# Recognition of a Glyoxalase-Family Protein by a Minibinder

A surface that mixes hydrocarbon with charge poses a problem for any partner, which must cover the nonpolar groups without leaving nearby polar ones stripped of water and unpaired. The target here, a glyoxalase/bleomycin resistance/dioxygenase superfamily protein from Bacillota, presented such a surface to a 72-residue minibinder: strands bearing phenylalanine, methionine and isoleucine among acidic and basic residues.

Target sequence: MKGYDNFFLPVGDLKQAGYYYGQMLGLDVKFDFSAKGMLAYRIGREEPAVILKDTSHFPIAQPAIWFLVDDARRKYNELREKGVAFNSEPFAIATGTAVEFEDPFGNRLGITDYIKR

Starting binder sequence: MESTLDELLEIAREIREELEEEYPDEEEVDYLTDLEDEDGNEYYANFRKTEGKWYVAFANENGLGFRTYELD

Predicted starting complex, target first:
């Protein structure tokens, strides 16, 4: 693992969550895609954000930690050989390749790279 | 063919020129907008000017691929 990508947290109501994170915690909005069920907060000067997902748009959303890797397909293959069970084959996104999995304790994890393809 | 990221960055450079024309003297700017790729997929884009340089970050509809890119 090279570092963190982003953190996902499910919320039941984006308006209430927006008040909590923006007003009560005092965090700055990094992007507002609330019409599509997402609201992201900037954490200091670091690149990883806390991304809120509205459960009305994402009914199966769970807290998730995403890791940054050098090559997601290579890491996927290495981890599969060690017995890690992934939710799918790696898939393309605009910035690279991504894939999700769960640890043996039920926690949602992901790996992504930023390789242009 | 260009990758989706290359396409989005090309669009972002055009928007950066428009934003610089509107905010030439500002050292700090924060501007949020939407982008589409050729296939009609939507992306949320955050343009930031800080210390006189422009940056953009994208996010797809699932929040993946969100990272900051320098445009200058």
């Amino acid at each position: 693992m090279k570092g963190y990508d982003n953190f996902f947290l499910p919320v039941g109501d984006l308006k209430q969550a927006g008040y909590y994170y923006g007003q009560m915690l005092g965090l700055d909005v990094k992007f507002d895609f609330s019409a599509k069920g997402m609201l992201a907060y900037r954490i200091g000067r670091e690149e990883p954000a806390v991304i809120l997902k509205d459960t009305s748009h994402f009914p199966i959303a769970q807290p998730a930690i995403w890791f940054l890797v050098d090559d997601a397909r290579r890491k996927y293959n290495e981890l599969r050989e060690k017995g890690v069970a992934f939710n799918s084959e790696p898939f393309a996104i605009a910035t690279g390749t991504a894939v999700e999995f769960e640890d043996p304790f039920g926690n949602r994890l992901g790996i992504t790279d930023y390789i242009k393809r | 063919m260009e990758s989706t990221l290359d396409e989005l960055l090309e669009i972002a450079r055009e928007i950066r020129e428009e934003l610089e024309e509107e905010y030439p003297d500002e050292e700090e700017v924060d501007y949020l907008t939407d982008l589409e790729d050729e296939d009609g997929n939507e992306y949320y884009a955050n343009f930031r000017k800080t210390e006189g340089k422009w940056y953009v970050a994208f996010a797809n509809e699932n929040g993946l691929g969100f990272r900051t890119y320098e445009l200058d």

All structures and outcomes were computed, so each verdict is a prediction and none is a measurement. Each variant was made from the best design so far, called the parent.

## E to M at position 42

The binder's E42, on its second strand, only grazed target F33. Mutation to methionine likely left complex formation unaffected, and the parent was kept. M42 found no steady partner, although binder Y44 gained contact with target M38. The new hydrophobic group apparently had little to cover.

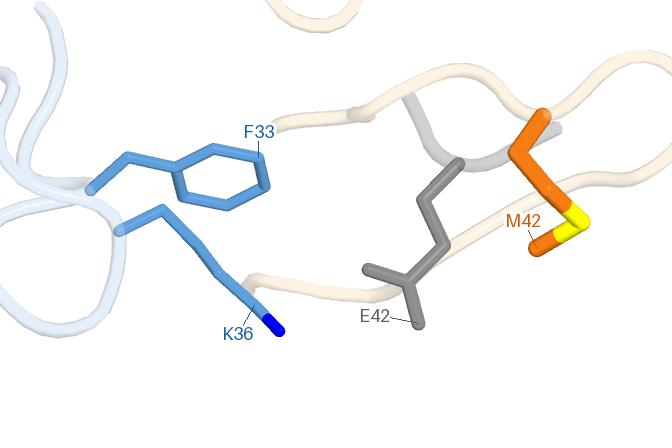
E to M at position 42, with the old side chain in gray, the new one in orange, and target F33 and K36 in blue. Only one of the repeated predictions is pictured each time, with dashes for its possible hydrogen bonds; a bond that most other predictions lack is treated as absent in the text.

## N to Q at position 62

In a binder loop, N62 made a backbone hydrogen bond with target K53. The prediction for glutamine was that binding stayed level, and the mutation was set aside. Q62 kept the same bond, so lengthening the amide side chain seemed to add nothing.

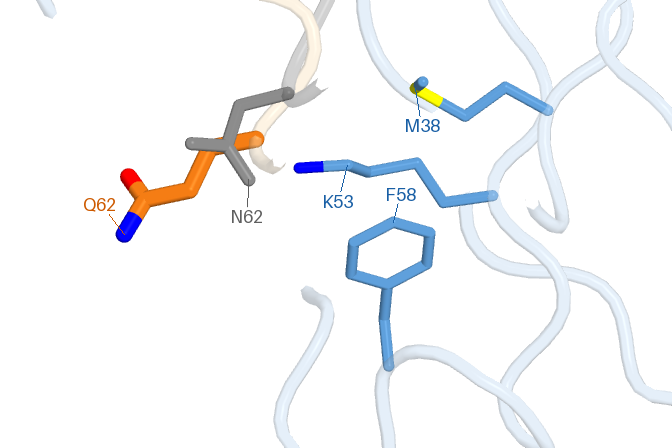
N to Q at position 62, with target M38, K53 and F58.

## Y to F at position 44

Y44, on the binder's second strand, lay against target F31, D32 and F33 and hydrogen-bonded to the D32 backbone. With phenylalanine in its place, the binder was predicted to hold the target as before, and the parent stood. F44 lacked the hydroxyl and rested on target K36 and M38 instead, perhaps trading one set of interactions for another of similar worth.

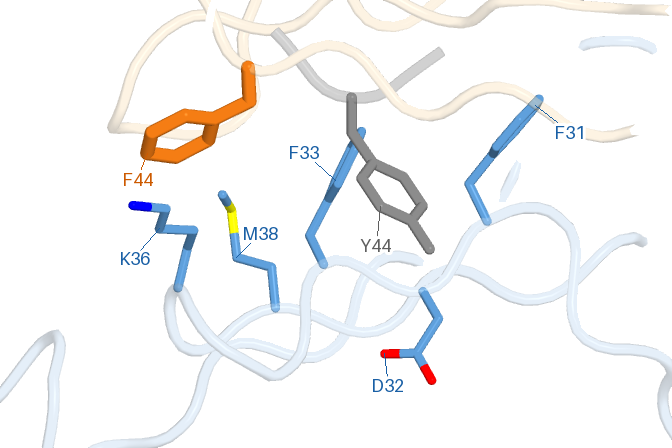
Y to F at position 44, with target F31, D32, F33, K36 and M38.

## E to F at position 61

The binder's loop residue E61 brushed target F33, M38 and F58. Phenylalanine left computed affinity about unchanged and was not retained. Its ring met target K36, while contacts elsewhere were both made and broken, apparently with no net benefit.

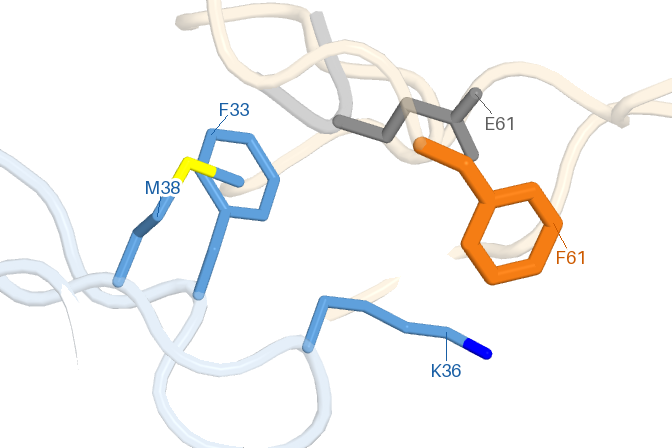
E to F at position 61, with target F33, K36 and M38.

## G to N at position 65

G65, in the same binder loop, made glancing contact with target I93, T95 and Y114. The asparagine variant kept its predicted affinity and did not replace the parent. N65 reached target I51, but binder L64 lost target F8 and binder F66 lost target K30, which may have offset the gain.

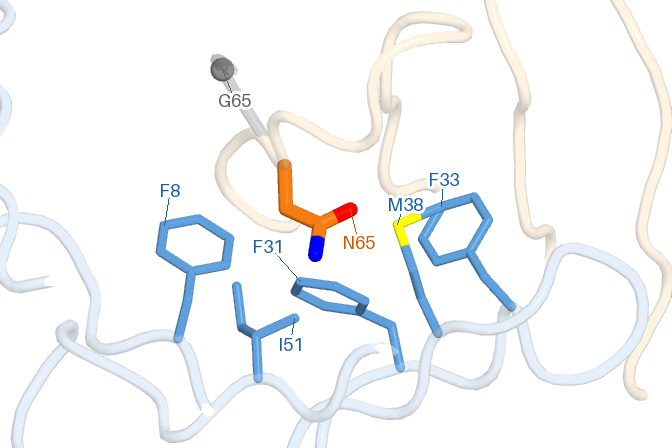
G to N at position 65, with the old binder laid onto the new pose near target F8, F31, F33, M38 and I51.

## Y to W at position 44

Binder Y44 still lay along target F31, D32 and F33, bonded to the D32 backbone. Mutation to tryptophan likely favored complex formation, and this variant became the parent.

W44 covered target F33, K36 and M38. Elsewhere, binder D34 formed a salt bridge with target K36, and binder N46 and A59 met target D32 and F33, respectively. The broad indole plausibly succeeded by spanning an aromatic ring, a methionine and the hydrocarbon part of a lysine, a patch that phenylalanine had covered only in part.

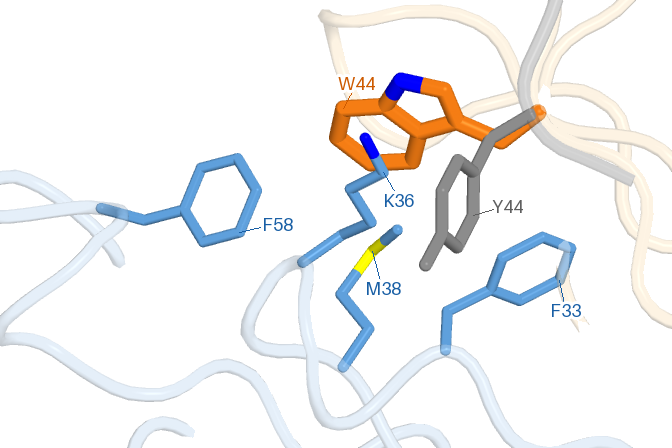
Y to W at position 44, with the old binder laid onto the new pose near target F33, K36, M38 and F58.

## F to A at position 66

In this parent, the binder's loop residue F66 sat in a hydrophobic cluster of target F8, F31, F33, M38 and I51. The call for alanine was that predicted binding stayed flat, so F66 remained. A66 touched target F31 and made a backbone hydrogen bond with target N6, while binder T4 and L5 gained target A94 and T95. These additions may have compensated for the missing ring.

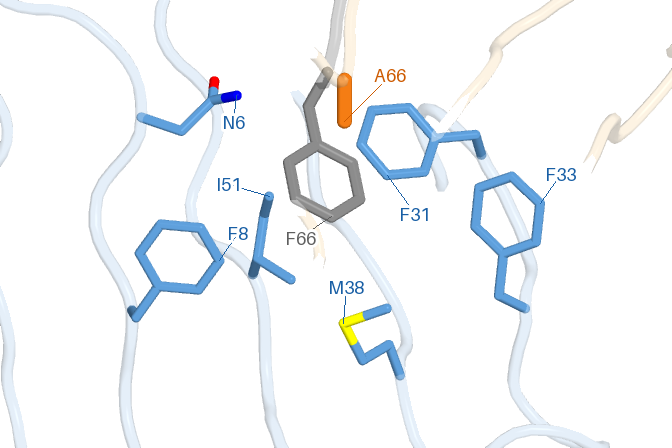
F to A at position 66, with target N6, F8, F31, F33, M38 and I51.

## A to V at position 57

A57, on the binder's third strand, nestled against target F31 and F33. Once valine was introduced, the binder was predicted to bind more loosely, and alanine was kept. V57 touched the same rings, but binder N46 lost target D32 and binder R67 lost its salt bridge with target E47. The branched side chain probably needed more room than this close fit allowed.

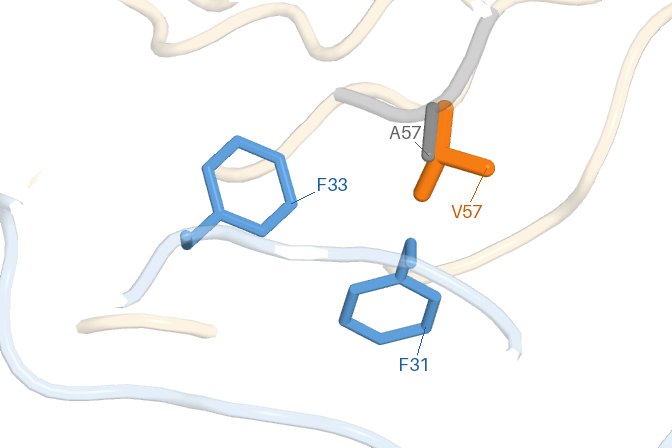
A to V at position 57, with target F31 and F33.

## S to E at position 3

Near the binder's amino terminus, S3 lay against target K116 and R117. Glutamate lowered predicted affinity and was discarded. E3 kept both neighbors and added a hydrogen bond to the R117 backbone, but formed no salt bridge with either. These contacts did not explain the loss.

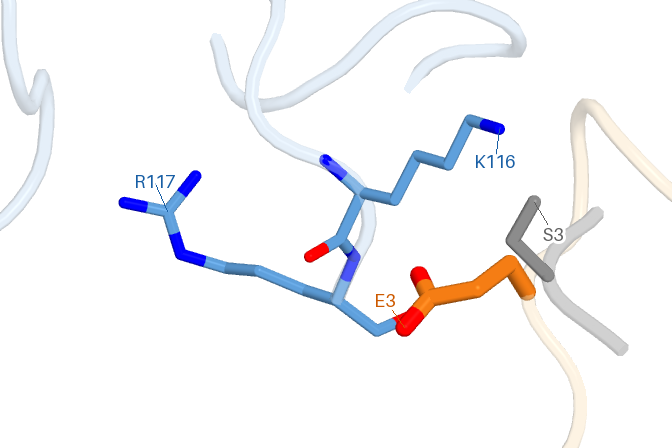
S to E at position 3, with target K116 and R117.

## D to K at position 30

D30, on the binder's first strand, sat near the like charge of target D32. The lysine variant lost a great deal of predicted affinity and was dropped. Its placement on the target could not be modelled reliably, leaving both its contacts and the cause uncertain. An apparent repulsion was thus a poor guide to the effect of reversing a charge.

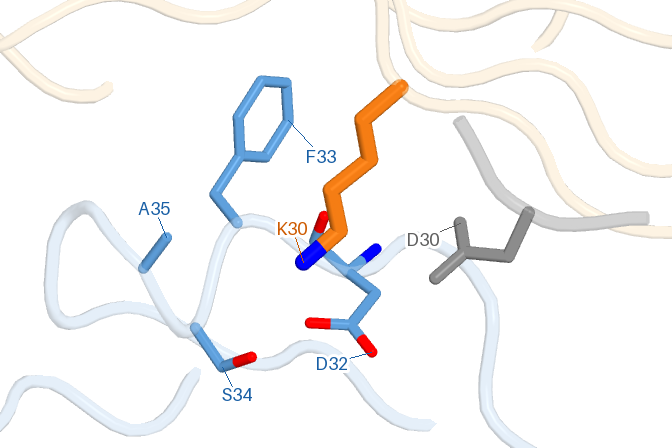
D to K at position 30, with the variant laid onto the parent's pose near target D32, F33, S34 and A35.

## N to R at position 62

Binder N62 still made its backbone hydrogen bond with target K53. Arginine likely favored complex formation, and it was carried forward alongside W44. R62 gave up that bond and lay against target F91. Its long side chain offers a good surface for an aromatic ring, and this contact, which glutamine had not made, may account for the gain.

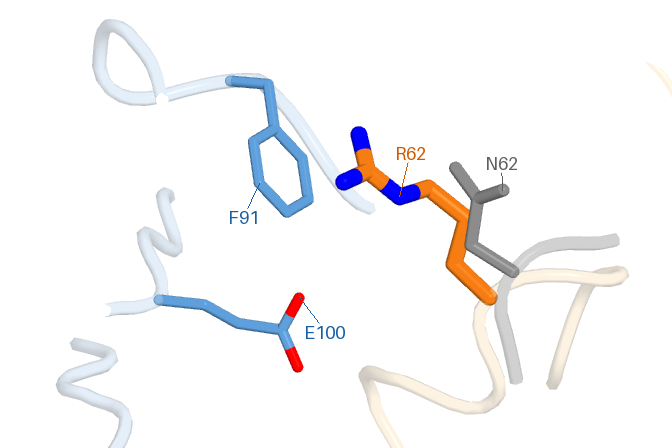
N to R at position 62, with target F91 and E100.

## T to I at position 4

T4, in the binder's first helix, shared a backbone-to-backbone hydrogen bond with target R117. For isoleucine, computed binding was level, and threonine stayed. I4 preserved the bond, as might be expected of an interaction involving neither side chain. A new contact between binder F58 and target A94 brought no evident advantage.

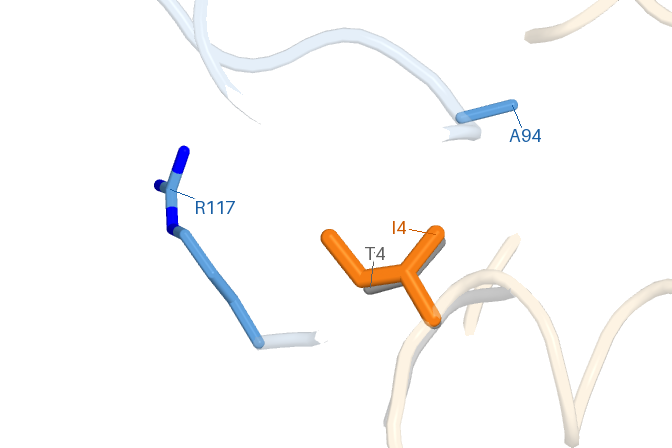
T to I at position 4, with target A94 and R117.

## F to A at position 66, with R62 present

Binder F66 occupied the cluster of target F8, F31, F33, M38 and I51 and made a backbone hydrogen bond with target N6. With alanine substituted, the binder was predicted to bind far more tightly, and the variant became the parent.

The loop had rearranged. A66 made backbone hydrogen bonds with target D5, K30 and Y114 and touched D5 and E47. Binder L64 left target W66 and F91, taking over both the hydrophobic cluster and the bond to N6. Binder N60 bonded to the backbone of target A92, and binder F58 met target A94.

Removing the ring probably let the loop settle along the target while leucine filled the vacancy. The same mutation had been neutral in a parent differing only at position 62, so its benefit depended on that neighbor.

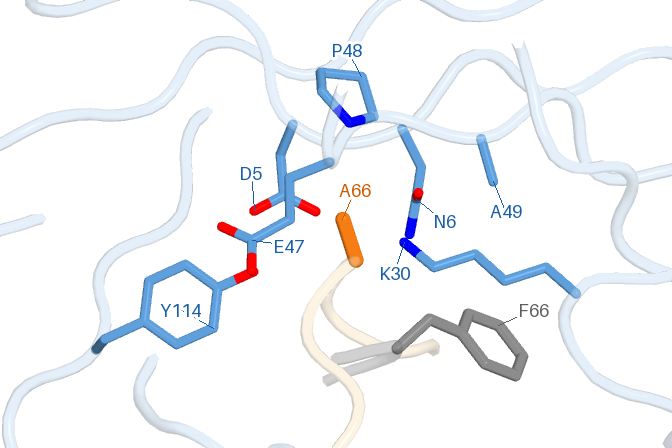
F to A at position 66, with the old binder laid onto the new pose near target D5, N6, K30, E47 and Y114.

## A to T at position 57

The methyl group of binder A57 still faced target F31 and F33. Threonine sharply lowered predicted affinity and was rejected. T57 retained only F31, and the binder's F58 and N60 lost their hold on target A92 and A94, although binder R62 gained a salt bridge with target E100. As with valine, branching probably crowded the site, and a hydroxyl would be poorly satisfied against aromatic rings.

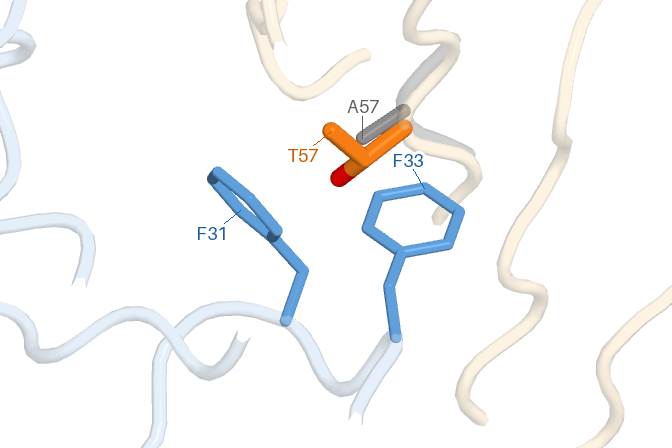
A to T at position 57, with target F31 and F33.

## R to V at position 62

Binder R62 rested on target F91. The valine variant kept its modelled affinity, and arginine remained in the parent. V62 touched the same ring, suggesting that nonpolar contact with F91 mattered more here than positive charge or length.

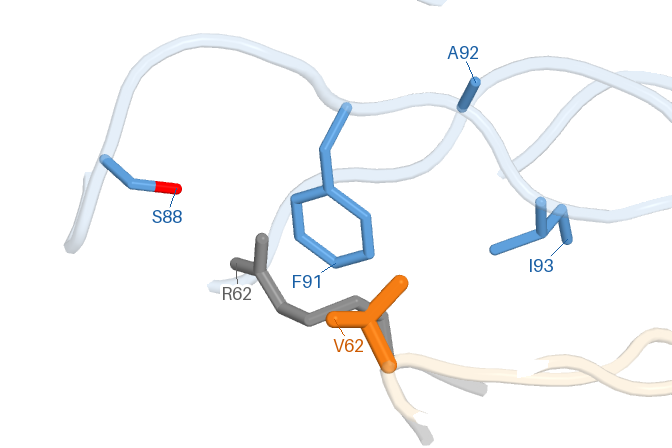
R to V at position 62, with target S88, F91, A92 and I93.

## W to Y at position 44

Binder W44 spanned target F33, K36 and M38. Restoring tyrosine was predicted to disfavor complex formation strongly, so tryptophan stayed. Y44 reached the same residues, but binder A57 lost target F33, and binder F58 and N60 lost target A94 and A92. The smaller ring presumably covered the patch less fully and gave less support to the surrounding interface.

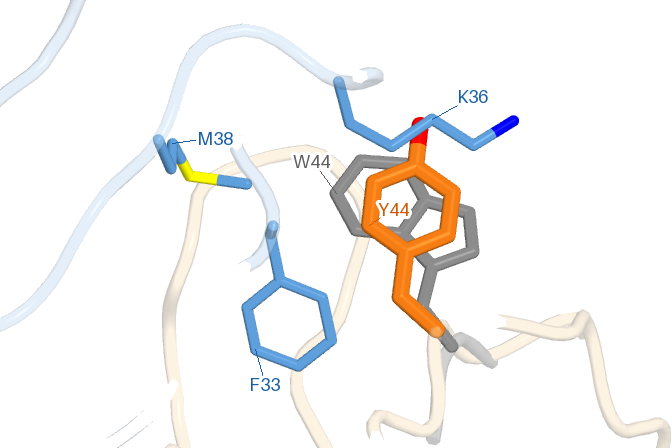
W to Y at position 44, with target F33, K36 and M38.

## L to D at position 64

Binder L64 now filled the cluster of target F8, F31, F33, M38 and I51, with a backbone hydrogen bond to target N6. For aspartate, predicted binding went down, and leucine was retained. D64 kept the bond but touched only F31 within the cluster. A short carboxylate, costly to remove from water, was probably a poor match for these nonpolar surroundings.

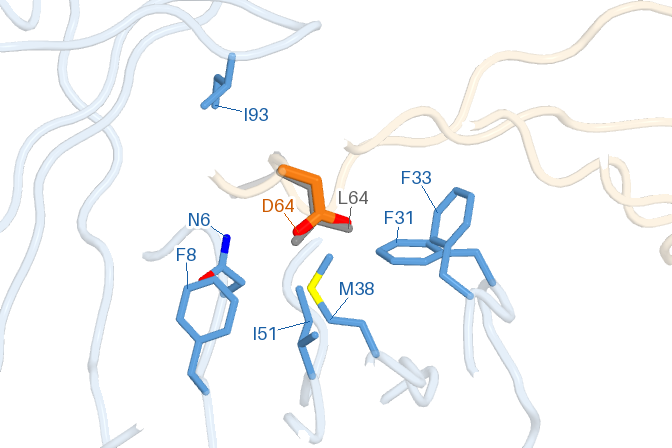
L to D at position 64, with target N6, F8, F31, F33, M38 and I51.

## N to L at position 60

The binder's loop residue N60 hydrogen-bonded to the backbone of target A92. With leucine there, the binder was expected to bind far more loosely, and the parent was kept. L60 lay against target A94 and the whole pose shifted, breaking the contacts of binder S3 and T4 with target R117 and the salt bridge from binder D34 to target K36. Leucine resembles asparagine in shape but lacks its amide, whose hydrogen bond may have held the binder in register.

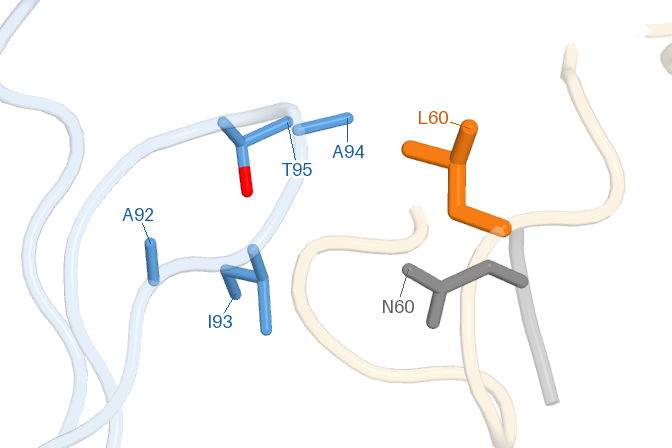
N to L at position 60, with target A92, I93, A94 and T95.

## What the target asked of a binder

The best design carried Y to W at position 44, N to R at position 62 and F to A at position 66. It was predicted to bind far better than the starting design, through a confidently modelled interface.

Final binder sequence: MESTLDELLEIAREIREELEEEYPDEEEVDYLTDLEDEDGNEYWANFRKTEGKWYVAFANERGLGARTYELD

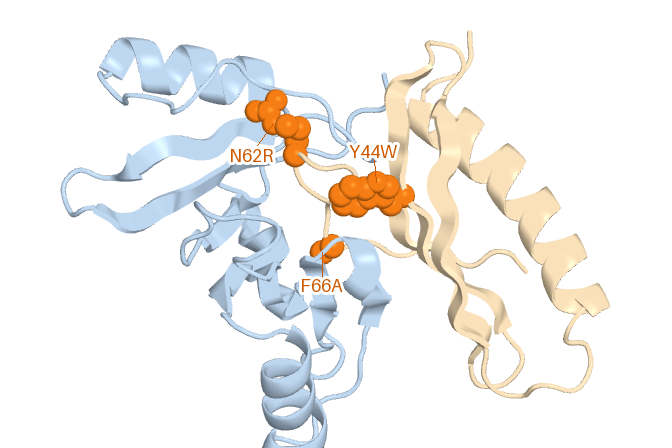
The final complex, with the target in pale blue, the binder in pale orange and the side chains that differ from the start as orange spheres.

The predictions favored a nonpolar center with closely matched side-chain sizes: a broad tryptophan at binder position 44 over target F33, K36 and M38, a small alanine at 57 against target F31 and F33, and a leucine at 64 in the hydrophobic cluster. Around this center they favored an asparagine at 60 bonded to the target backbone and a residue at 62 able to lie on target F91, whether arginine or valine. With R62 present, they also favored alanine at 66, which accompanied new backbone hydrogen bonds along the loop.

They disfavored branched side chains at binder position 57, a return to tyrosine at 44, loss of the amide at 60 and a carboxylate at 64. Glutamate at 3 and lysine at 30 also fared poorly, even though each appeared to complement a nearby charge on the target.